Target, L-rhamnose-binding lectin CSL2-like isoform X2 from Eupercaria (possibly a single domain): MLHFRLITTLFLTATCSLMTAVVSTERVVTCDNRFNIHRLSCDIGVISVQAALYGRADNVTCSEGRPAEQLQNTQCSQDGTKDILKERCDGKKMCELNMQLVRTSEPCFHTYKYLETNYTCFPAS

Starting nanobody (VHH), numbered sequentially along the chain: QVQLVESGGGLVQAGGSLRLSCAASGSTSRILISGWYRQAPGKQRELVAAIDKDGEIKYADSVKGRFTLSRDNAKNTVYLQMNSLKPEDTAVYYCNVILDGLYWGQGTQVTVSS

This is the structural model for those sequences.
């Protein structure tokens, strides 16, 4: 799994200067294998899913050992994937999913797919 | 929901064998995948072996030829036969099942002494 964090710090003065908004953005990618586990976690705060893709949007992600014809369709996307990830993961500190729990349709025959989720970790109230 | 009971861990000398068992109870008819993961100190939890509902088995490369996963559907139990054990197999072994989410056992310690 690959993690990329973006931290944004706002400088506020006076009465609100201690309200530093720390928003970390995480990206998780899991190749489509029924034994693979897609894992979201927050060290601080809880999960808020921002985007999710089950399909293929480029020809390099999860490409090792795959024939080129399985990588060519970069317009492959399952409808409703974000809603599934939000329903299962939003508000949790940790969320693990198997690929079979996310797949609801066949968006593109003969394309090797992956699950990609972008999420943030928000402070818990 | 399912509950998982692991057994069979312990201390063994290198070259020895152990057999781990994981008995599942509860709503077991919808289990999609059953298997074993392990976690050594300071390392991430890694797949050891897993079996799906159709009987297809995946093994980690580091255990192929030494470990055998099997399933007794009548008892809702999966077994991990661990042969030719090495010190690098030392870890906490966790049973895992997947149905409407992921369920984990409590872990059983396997220690392989040289």
């Amino acid at each position: 799994m690959l993690h990329f964090r973006l931290i944004t710090t706002l400088f506020l003065t006076a009465t609100c200067s201690l309200m530093t908004a720390v928003v970390s953005t995480e990206r998780v990618v899991t190749c489509d294998n029924r034994f693979n586990i897609h894992r979201l976690s927050c060290d601080i705060g809880v999960i808020s899913v921002q985007a999710a893709l089950y399909g293929r949007a480029d020809n390099v992600t999860c490409s090792e050992g795959r024939p080129a014809e399985q990588l060519q369709n970069t317009q492959c996307s399952q409808d409703g994937t974000k809603d599934i990830l939000k329903e299962r993961c939003d508000g949790k500190k940790m969320c693990e999913l198997n690929m079979q729990l996310v797949r609801t349709s066949e968006p593109c025959f003969h394309t090797y797919k992956y699950l990609e989720t972008n999420y943030t970790c928000f402070p818990a109230s | 929901q399912v509950q998982l009971v692991e057994s069979g861990g312990g201390l063994v000398q290198a070259g020895g064998s152990l057999r781990l068992s994981c008995a599942a109870s509860g709503s077991t008819s919808r289990i999609l995948i059953s298997g074993w993961y392990r976690q050594a100190p300071g390392k991430q939890r890694e797949l050891v072996a897993a079996i799906d509902k159709d009987g297809e088995i995946k093994y980690a490369d580091s255990v192929k030829g030494r470990f055998t996963l099997s399933r007794d559907n009548a008892k809702n139990t999966v077994y991990l036969q661990m042969n030719s054990l090495k010190p690098e197999d030392t870890a906490v072994y966790y049973c895992n099942v997947i149905l409407d989410g992921l369920y984990w056992g409590q872990g059983t310690q396997v220690t392989v002494s040289s």

All structures and binding effects described here are computed, and none has been measured.

## Candidate 1: I51L

I51L leaves predicted binding essentially unchanged. The binder's Ile51, in CDR2, only grazes the target's Phe35, and leucine does the same. Exchanging these similar hydrophobic side chains adds nothing evident, so the starting design remains the parent.

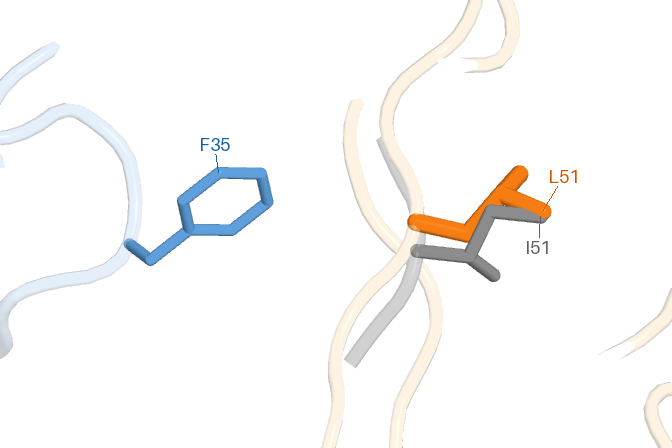
I51L near the target's Phe35, with the old side chain in gray, the new one in orange and the target in blue. Each close-up shows one of several predicted models, with close polar atoms joined by dashes; the description keeps to bonds found in a majority of the models.

## Candidate 2: I33R

I33R is predicted to impair binding severely. In the parent, Ile33 of CDR1 rests against the target's Arg34 and Phe35, whereas the variant cannot be placed reliably on the target. Arginine plausibly fits poorly because it replaces a compact hydrophobic group with a long, positive one beside another arginine. Ile33 stays.

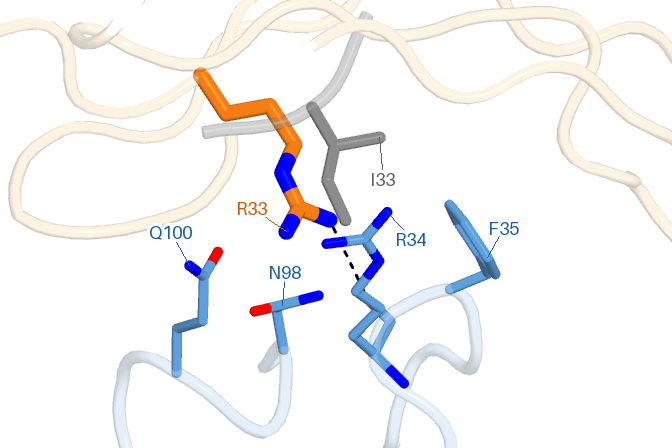
I33R with the target's Arg34, Phe35, Asn98 and Gln100.

## Candidate 3: I33Y/D100K

With I33Y/D100K, the modelled interface deteriorates sharply, and no dependable binding mode emerges. Tyrosine puts a bulky ring where Ile33 met the target's Arg34 and Phe35. In CDR3, lysine reverses the charge of Asp100, which has a backbone hydrogen bond to the target's Arg88. Crowding or repulsion could be responsible, and neither replacement is kept.

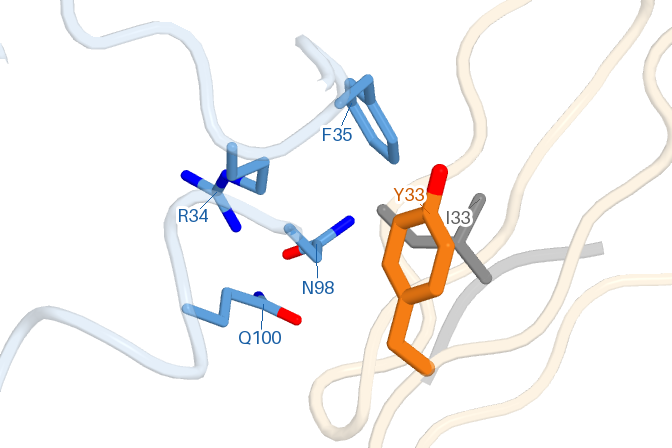
I33Y with the target's Arg34, Phe35, Asn98 and Gln100.

## Candidate 4: D52N/N96S

D52N/N96S ranks far worse than the parent. The binder's Asp52, in CDR2, lies against the target's Arg34 and Phe35 and forms a salt bridge with that arginine, while Asn96 of CDR3 only brushes the target's Ile37. Neutral asparagine cannot make the salt bridge, but the variant's placement is too uncertain to show which replacement matters. Both are dropped.

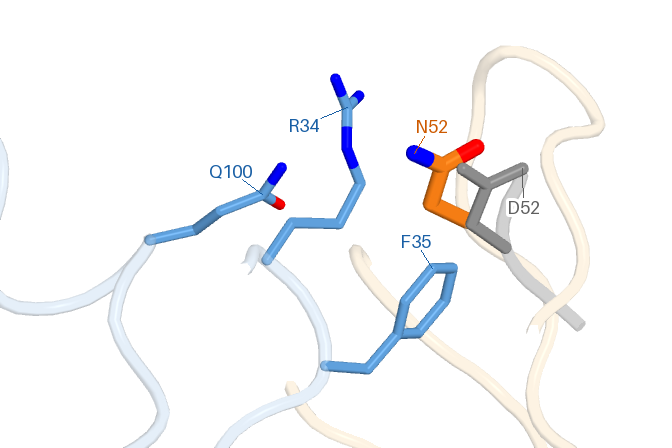
D52N with the target's Arg34, Phe35 and Gln100.

## Candidate 5: L99F

L99F is computed to be roughly neutral. Leu99 in CDR3 makes marginal contact with the target's Leu101, and the larger phenylalanine gets no better purchase. Extra hydrophobic surface seems to find no partner here, and the parent stands.

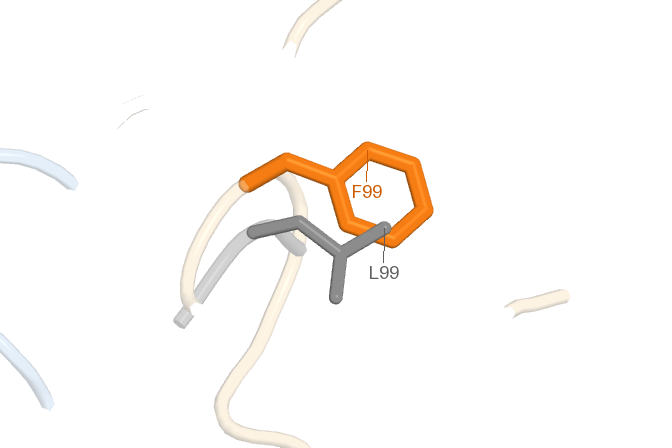
L99F, with no target residue near enough to be drawn.

## Candidate 6: L102V

L102V is predicted to improve binding. Leu102 in CDR3 sits against the target's Ile37 and its strand residues Glu96 and Leu97. Valine keeps the strand contacts and gives up Ile37. A shorter, branched side chain may fit more comfortably against the strand, although the contacts alone do not explain the gain. This candidate becomes the parent.

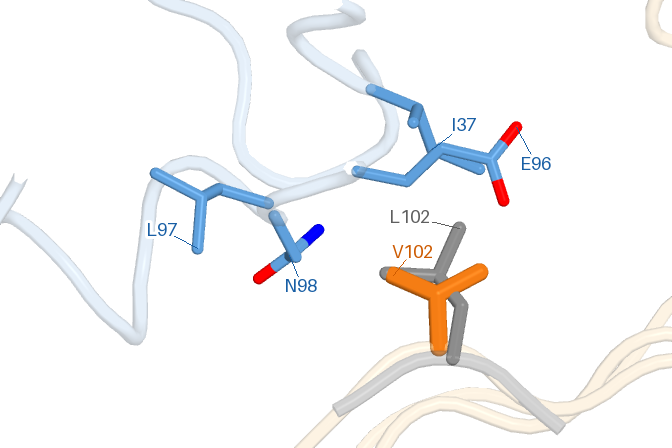
L102V with the target's Ile37, Glu96, Leu97 and Asn98.

## Candidate 7: L99A

The modelled interface improves with L99A. Like leucine, alanine at this CDR3 position scarcely reaches the target's Leu101, and the binder's framework residue Trp104 stops packing against the target's Glu96. Neither observation accounts for the benefit, which may instead involve how the loop settles. L99A joins L102V in the parent.

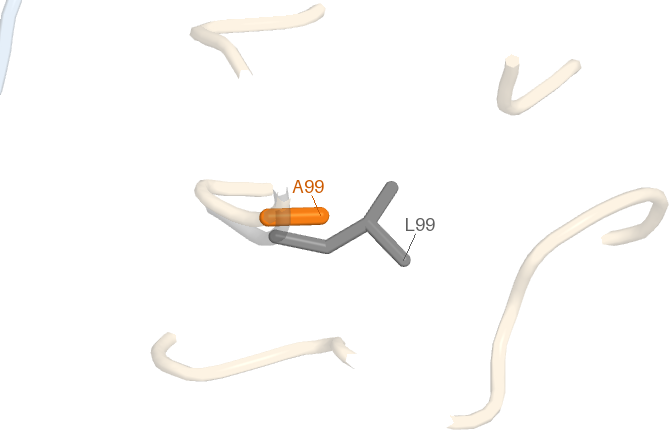
L99A, with no target residue within drawing range.

## Candidate 8: E56D/I98T

E56D/I98T is computed to be unfavorable. In CDR2, the shorter Asp56 preserves the salt bridge that Glu56 makes with the target's Arg34. In CDR3, Ile98 lies against the target's Ile37 and Asn98, whereas threonine meets Asn98 and Leu101. The binder's Trp104 also regains its packing on the target's Glu96. Losing the hydrophobic contact with Ile37 is a plausible cost, but the replacements are not separated, and neither is retained.

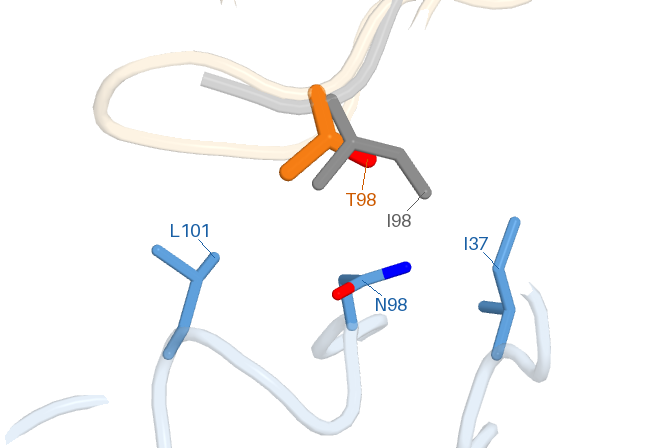
I98T with the target's Ile37, Asn98 and Leu101.

## Candidate 9: K58T

K58T is expected to reduce affinity. Both lysine and threonine at this CDR2 position touch the target's Phe35, but the binder's Asp52 loses its own contact with that ring in the variant. The branched threonine may subtly alter how CDR2 sits around the phenylalanine. The parent keeps Lys58.

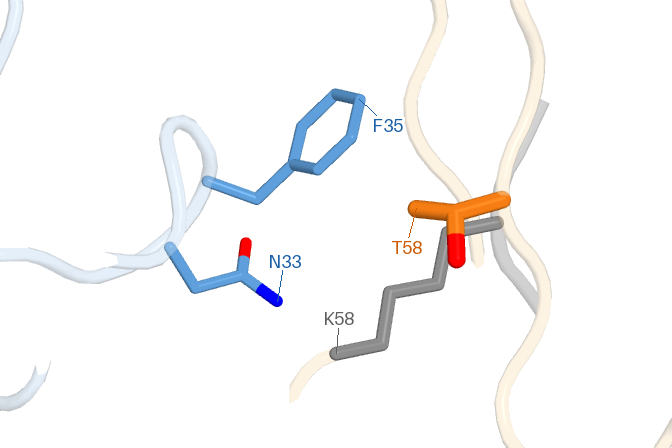
K58T with the target's Asn33 and Phe35.

## Candidate 10: I98T/A99S

I98T/A99S ranks worse than the parent. The binder's Thr98 again holds the target's Asn98 and trades Ile37 for Leu101, while Ser99 remains as peripheral as alanine. Two unfavorable candidates now share I98T, which suggests that hydrophobic isoleucine suits the target's Ile37 better than a smaller, polar residue. Threonine is never tested alone, however. The pair is discarded.

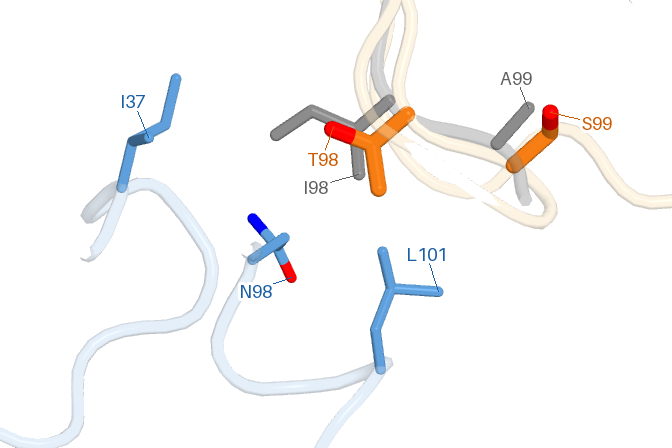
I98T/A99S with the target's Ile37, Asn98 and Leu101.

## Candidate 11: D52A/K58S

D52A/K58S is expected to enhance affinity. Both smaller CDR2 side chains keep contact with the target's Phe35. Alanine gives up the salt bridge from Asp52 to the target's Arg34, but the binder's Asp54 now forms one, and its Glu56 gains contact with Phe35.

Trimming the two side chains may let the loop settle around the ring while another acid takes over at the arginine. An acid at position 52 is therefore dispensable in this setting, though neither replacement can be credited alone. Both enter the parent.

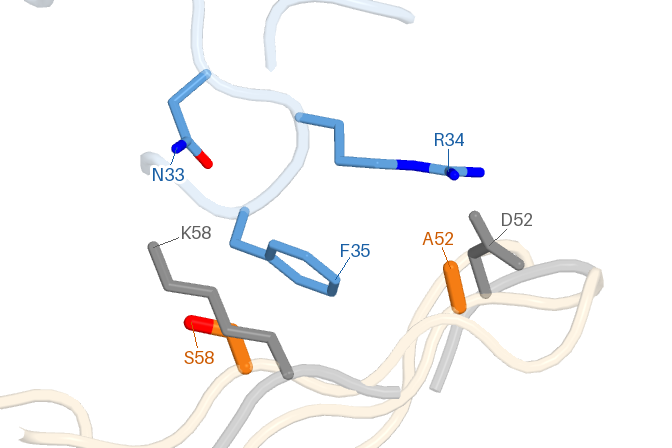
D52A/K58S with the target's Asn33, Arg34 and Phe35.

## Candidate 12: G101A

G101A makes little difference to the modelled interface. Gly101 in CDR3 lies at the fringe of the target's Arg88 and Leu101, and alanine retains only the faint Leu101 contact. The added methyl group appears tolerated without being useful, so glycine stays.

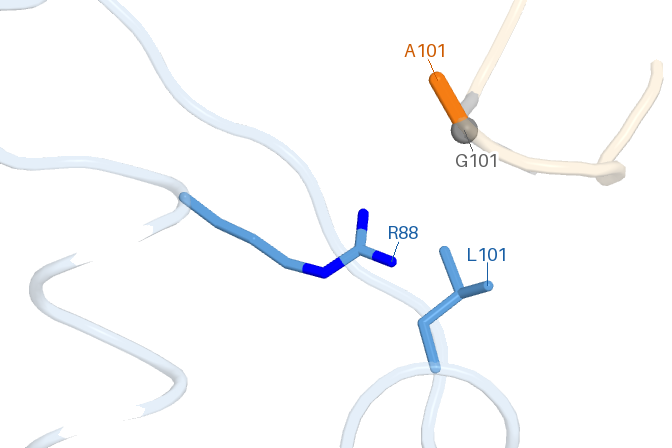
G101A with the target's Arg88 and Leu101.

## Candidate 13: D54R

D54R is computed to be strongly unfavorable. The parent's Asp54 in CDR2 forms a salt bridge with the target's Arg34, while arginine finds no consistent contact with the target. The reversal removes an attraction and probably adds repulsion between like charges. It is not adopted.

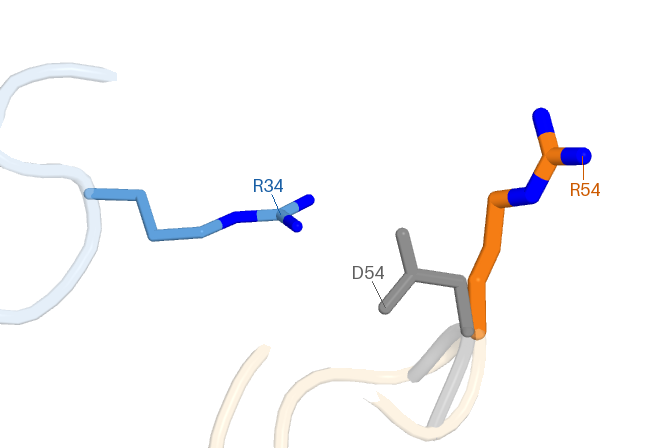
D54R with the target's Arg34.

## Candidate 14: D54V

Predicted binding is greatly impaired by D54V. Valine only skims the target's Arg34, and new packing between the binder's Ile33 and that arginine does not make up for the missing salt bridge. Since an uncharged residue is also costly, repulsion alone is unlikely to explain the sensitivity of position 54. The carboxylate itself appears important, and Asp54 is kept.

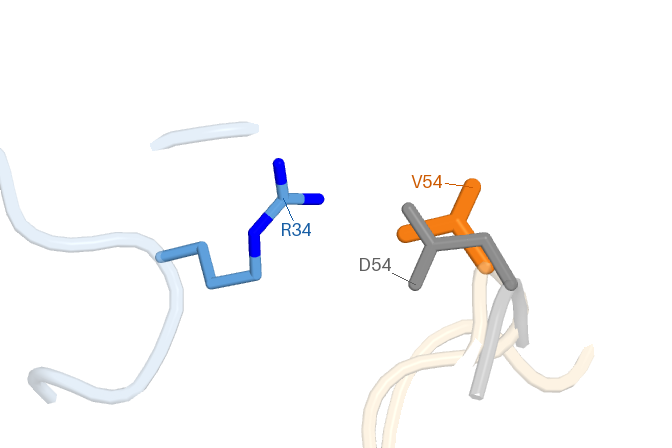
D54V with the target's Arg34.

## Candidate 15: A52T

The modelled interface deteriorates with A52T. Alanine in CDR2 touches the target's Phe35, whereas threonine reaches both Phe35 and Arg34, and the binder's Val102 picks up the target's Ile37. These added contacts bring no predicted benefit. One possibility is that a branched, neutral side chain crowds the arginine without offering it a charge partner. Ala52 remains.

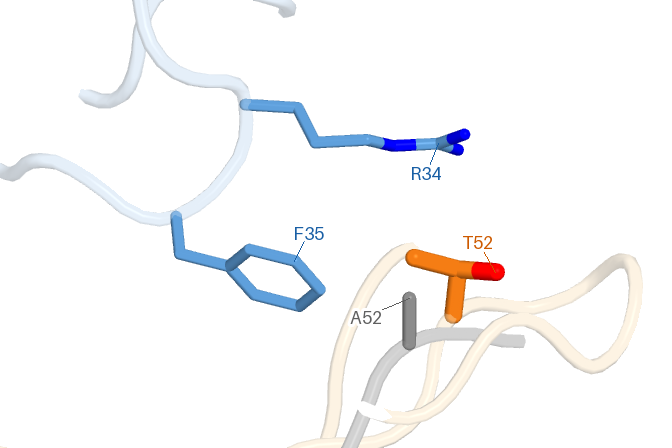
A52T with the target's Arg34 and Phe35.

## Candidate 16: L32I

L32I ranks about level with the parent. Either side chain at this CDR1 position rests against Gln100 in a target helix. The contact seems indifferent to where the aliphatic chain branches, and leucine is retained.

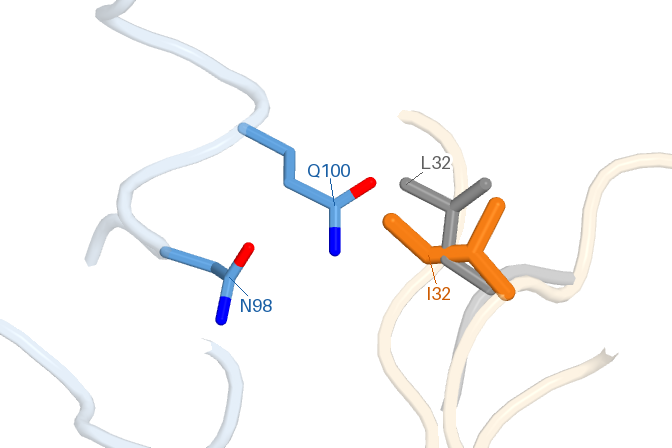
L32I with the target's Asn98 and Gln100.

## Candidate 17: V102G

V102G is expected to reduce affinity substantially. Valine's packing against the target's Glu96 and Leu97 gives way to a hydrogen bond between the backbones of Gly102 and Glu96. Elsewhere, the binder's Leu32 shifts from the target's Gln100 to Leu101, and its Trp104 loses the target's Ile37.

Glycine removes hydrophobic surface and adds flexibility, which may unsettle the interface beyond CDR3. Taken with L102V, this suggests a preference for a compact side chain that can still pack. Valine stays.

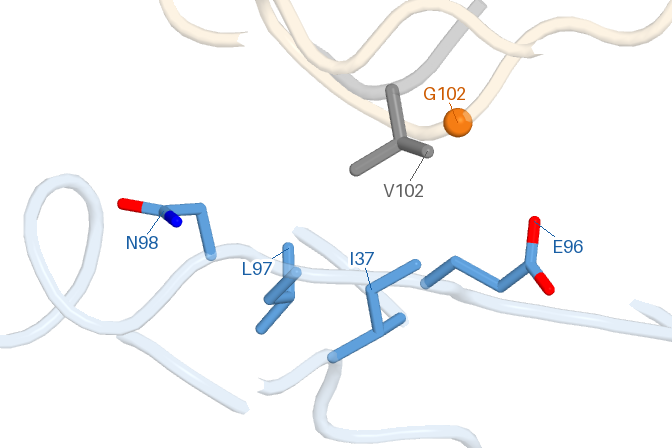
V102G with the target's Ile37, Glu96, Leu97 and Asn98.

## Candidate 18: N96I

N96I has no appreciable effect on predicted binding. Isoleucine in CDR3 makes proper contact with the target's Ile37, which asparagine hardly reaches, and the binder's Ala52 gains contact with the target's Arg34. Why the added packing brings no advantage is unclear. The parent is unchanged.

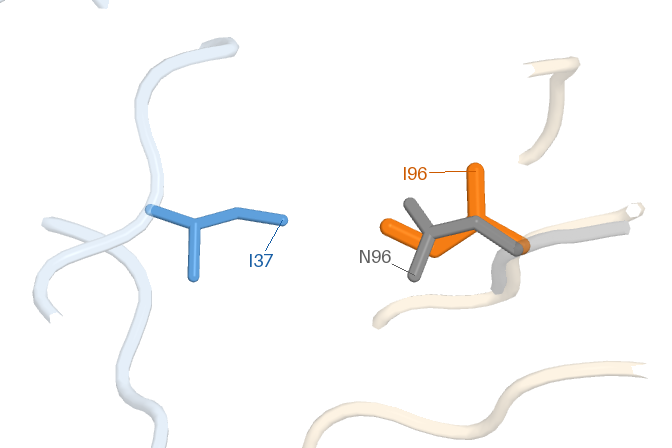
N96I with the target's Ile37.

## Candidate 19: L32P/N96E

L32P/N96E ranks far worse, with no trustworthy placement on the target. Proline replaces the leucine that meets the target's Gln100 and may distort the CDR1 backbone. Glutamate introduces a charge in CDR3 near the target's hydrophobic Ile37. Both positions tolerate isoleucine, but their separate roles in this result are unknown, and neither replacement is carried forward.

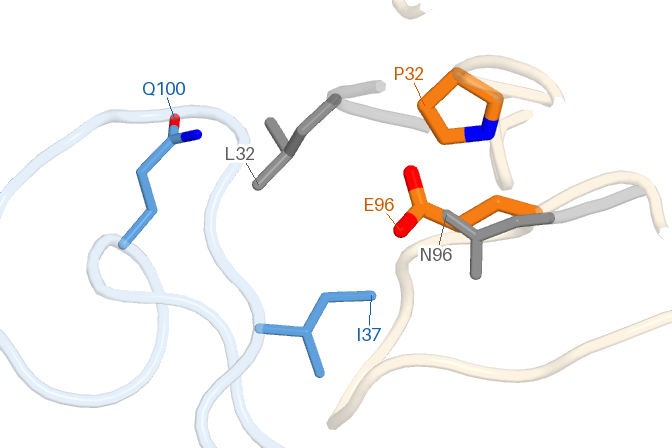
L32P/N96E laid onto the parent's pose, with the target's Ile37 and Gln100.

## The resulting design

The best design overall is candidate 11, which carries D52A/K58S/L99A/L102V. It ranks far better than the starting nanobody, and its interface is predicted with confidence.

Final sequence: QVQLVESGGGLVQAGGSLRLSCAASGSTSRILISGWYRQAPGKQRELVAAIAKDGEISYADSVKGRFTLSRDNAKNTVYLQMNSLKPEDTAVYYCNVIADGVYWGQGTQVTVSS

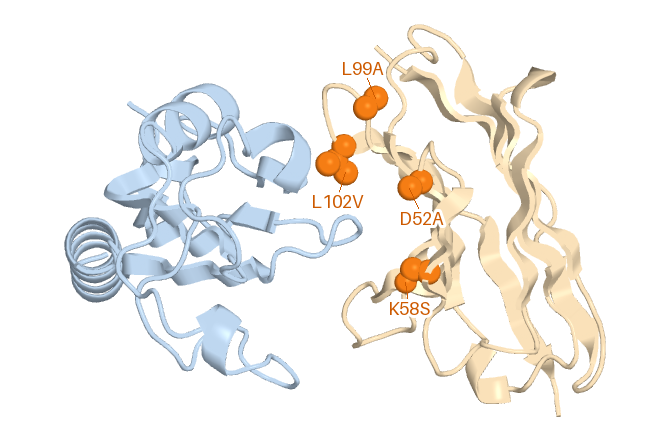
The whole final complex, with the target in pale blue, the binder in pale orange and the side chains that differ from the start as orange spheres.

## What the predictions favor

At the target's Arg34 and Phe35, the predictions favor acids for the arginine and mostly compact side chains around the ring. The binder's Asp54 and Glu56 form the salt bridges, with the clearest evidence for Asp54. Its Ile33, Ala50, Ala52 and Ser58 pack against Phe35, as does Glu56. Ala52 and Ser58 are supported as a pair.

At the target's Ile37 and the nearby strand, the predictions favor hydrophobic packing. The binder's Tyr37, Ile98 and Trp104 meet Ile37, while its Val102 rests on the target's Glu96 and Leu97, where valine outranks both leucine and glycine. Trp104 also packs against and hydrogen bonds to Glu96 in the final model. Trp104, Tyr37 and Ala50 are never varied, so their roles rest on contacts alone.

Elsewhere, the binder's Asp100 keeps its backbone hydrogen bond to the target's Arg88, and leucine or isoleucine at binder position 32 suits the target's Gln100. Alanine is preferred to leucine at binder position 99, despite making almost no contact.

The predictions argue most strongly against arginine at binder position 33, arginine or valine at 54, and glycine at 102. Threonine is disfavored at 52 and 58, and probably at 98. They also caution against I33Y/D100K, D52N/N96S and L32P/N96E, although these are judged only as pairs.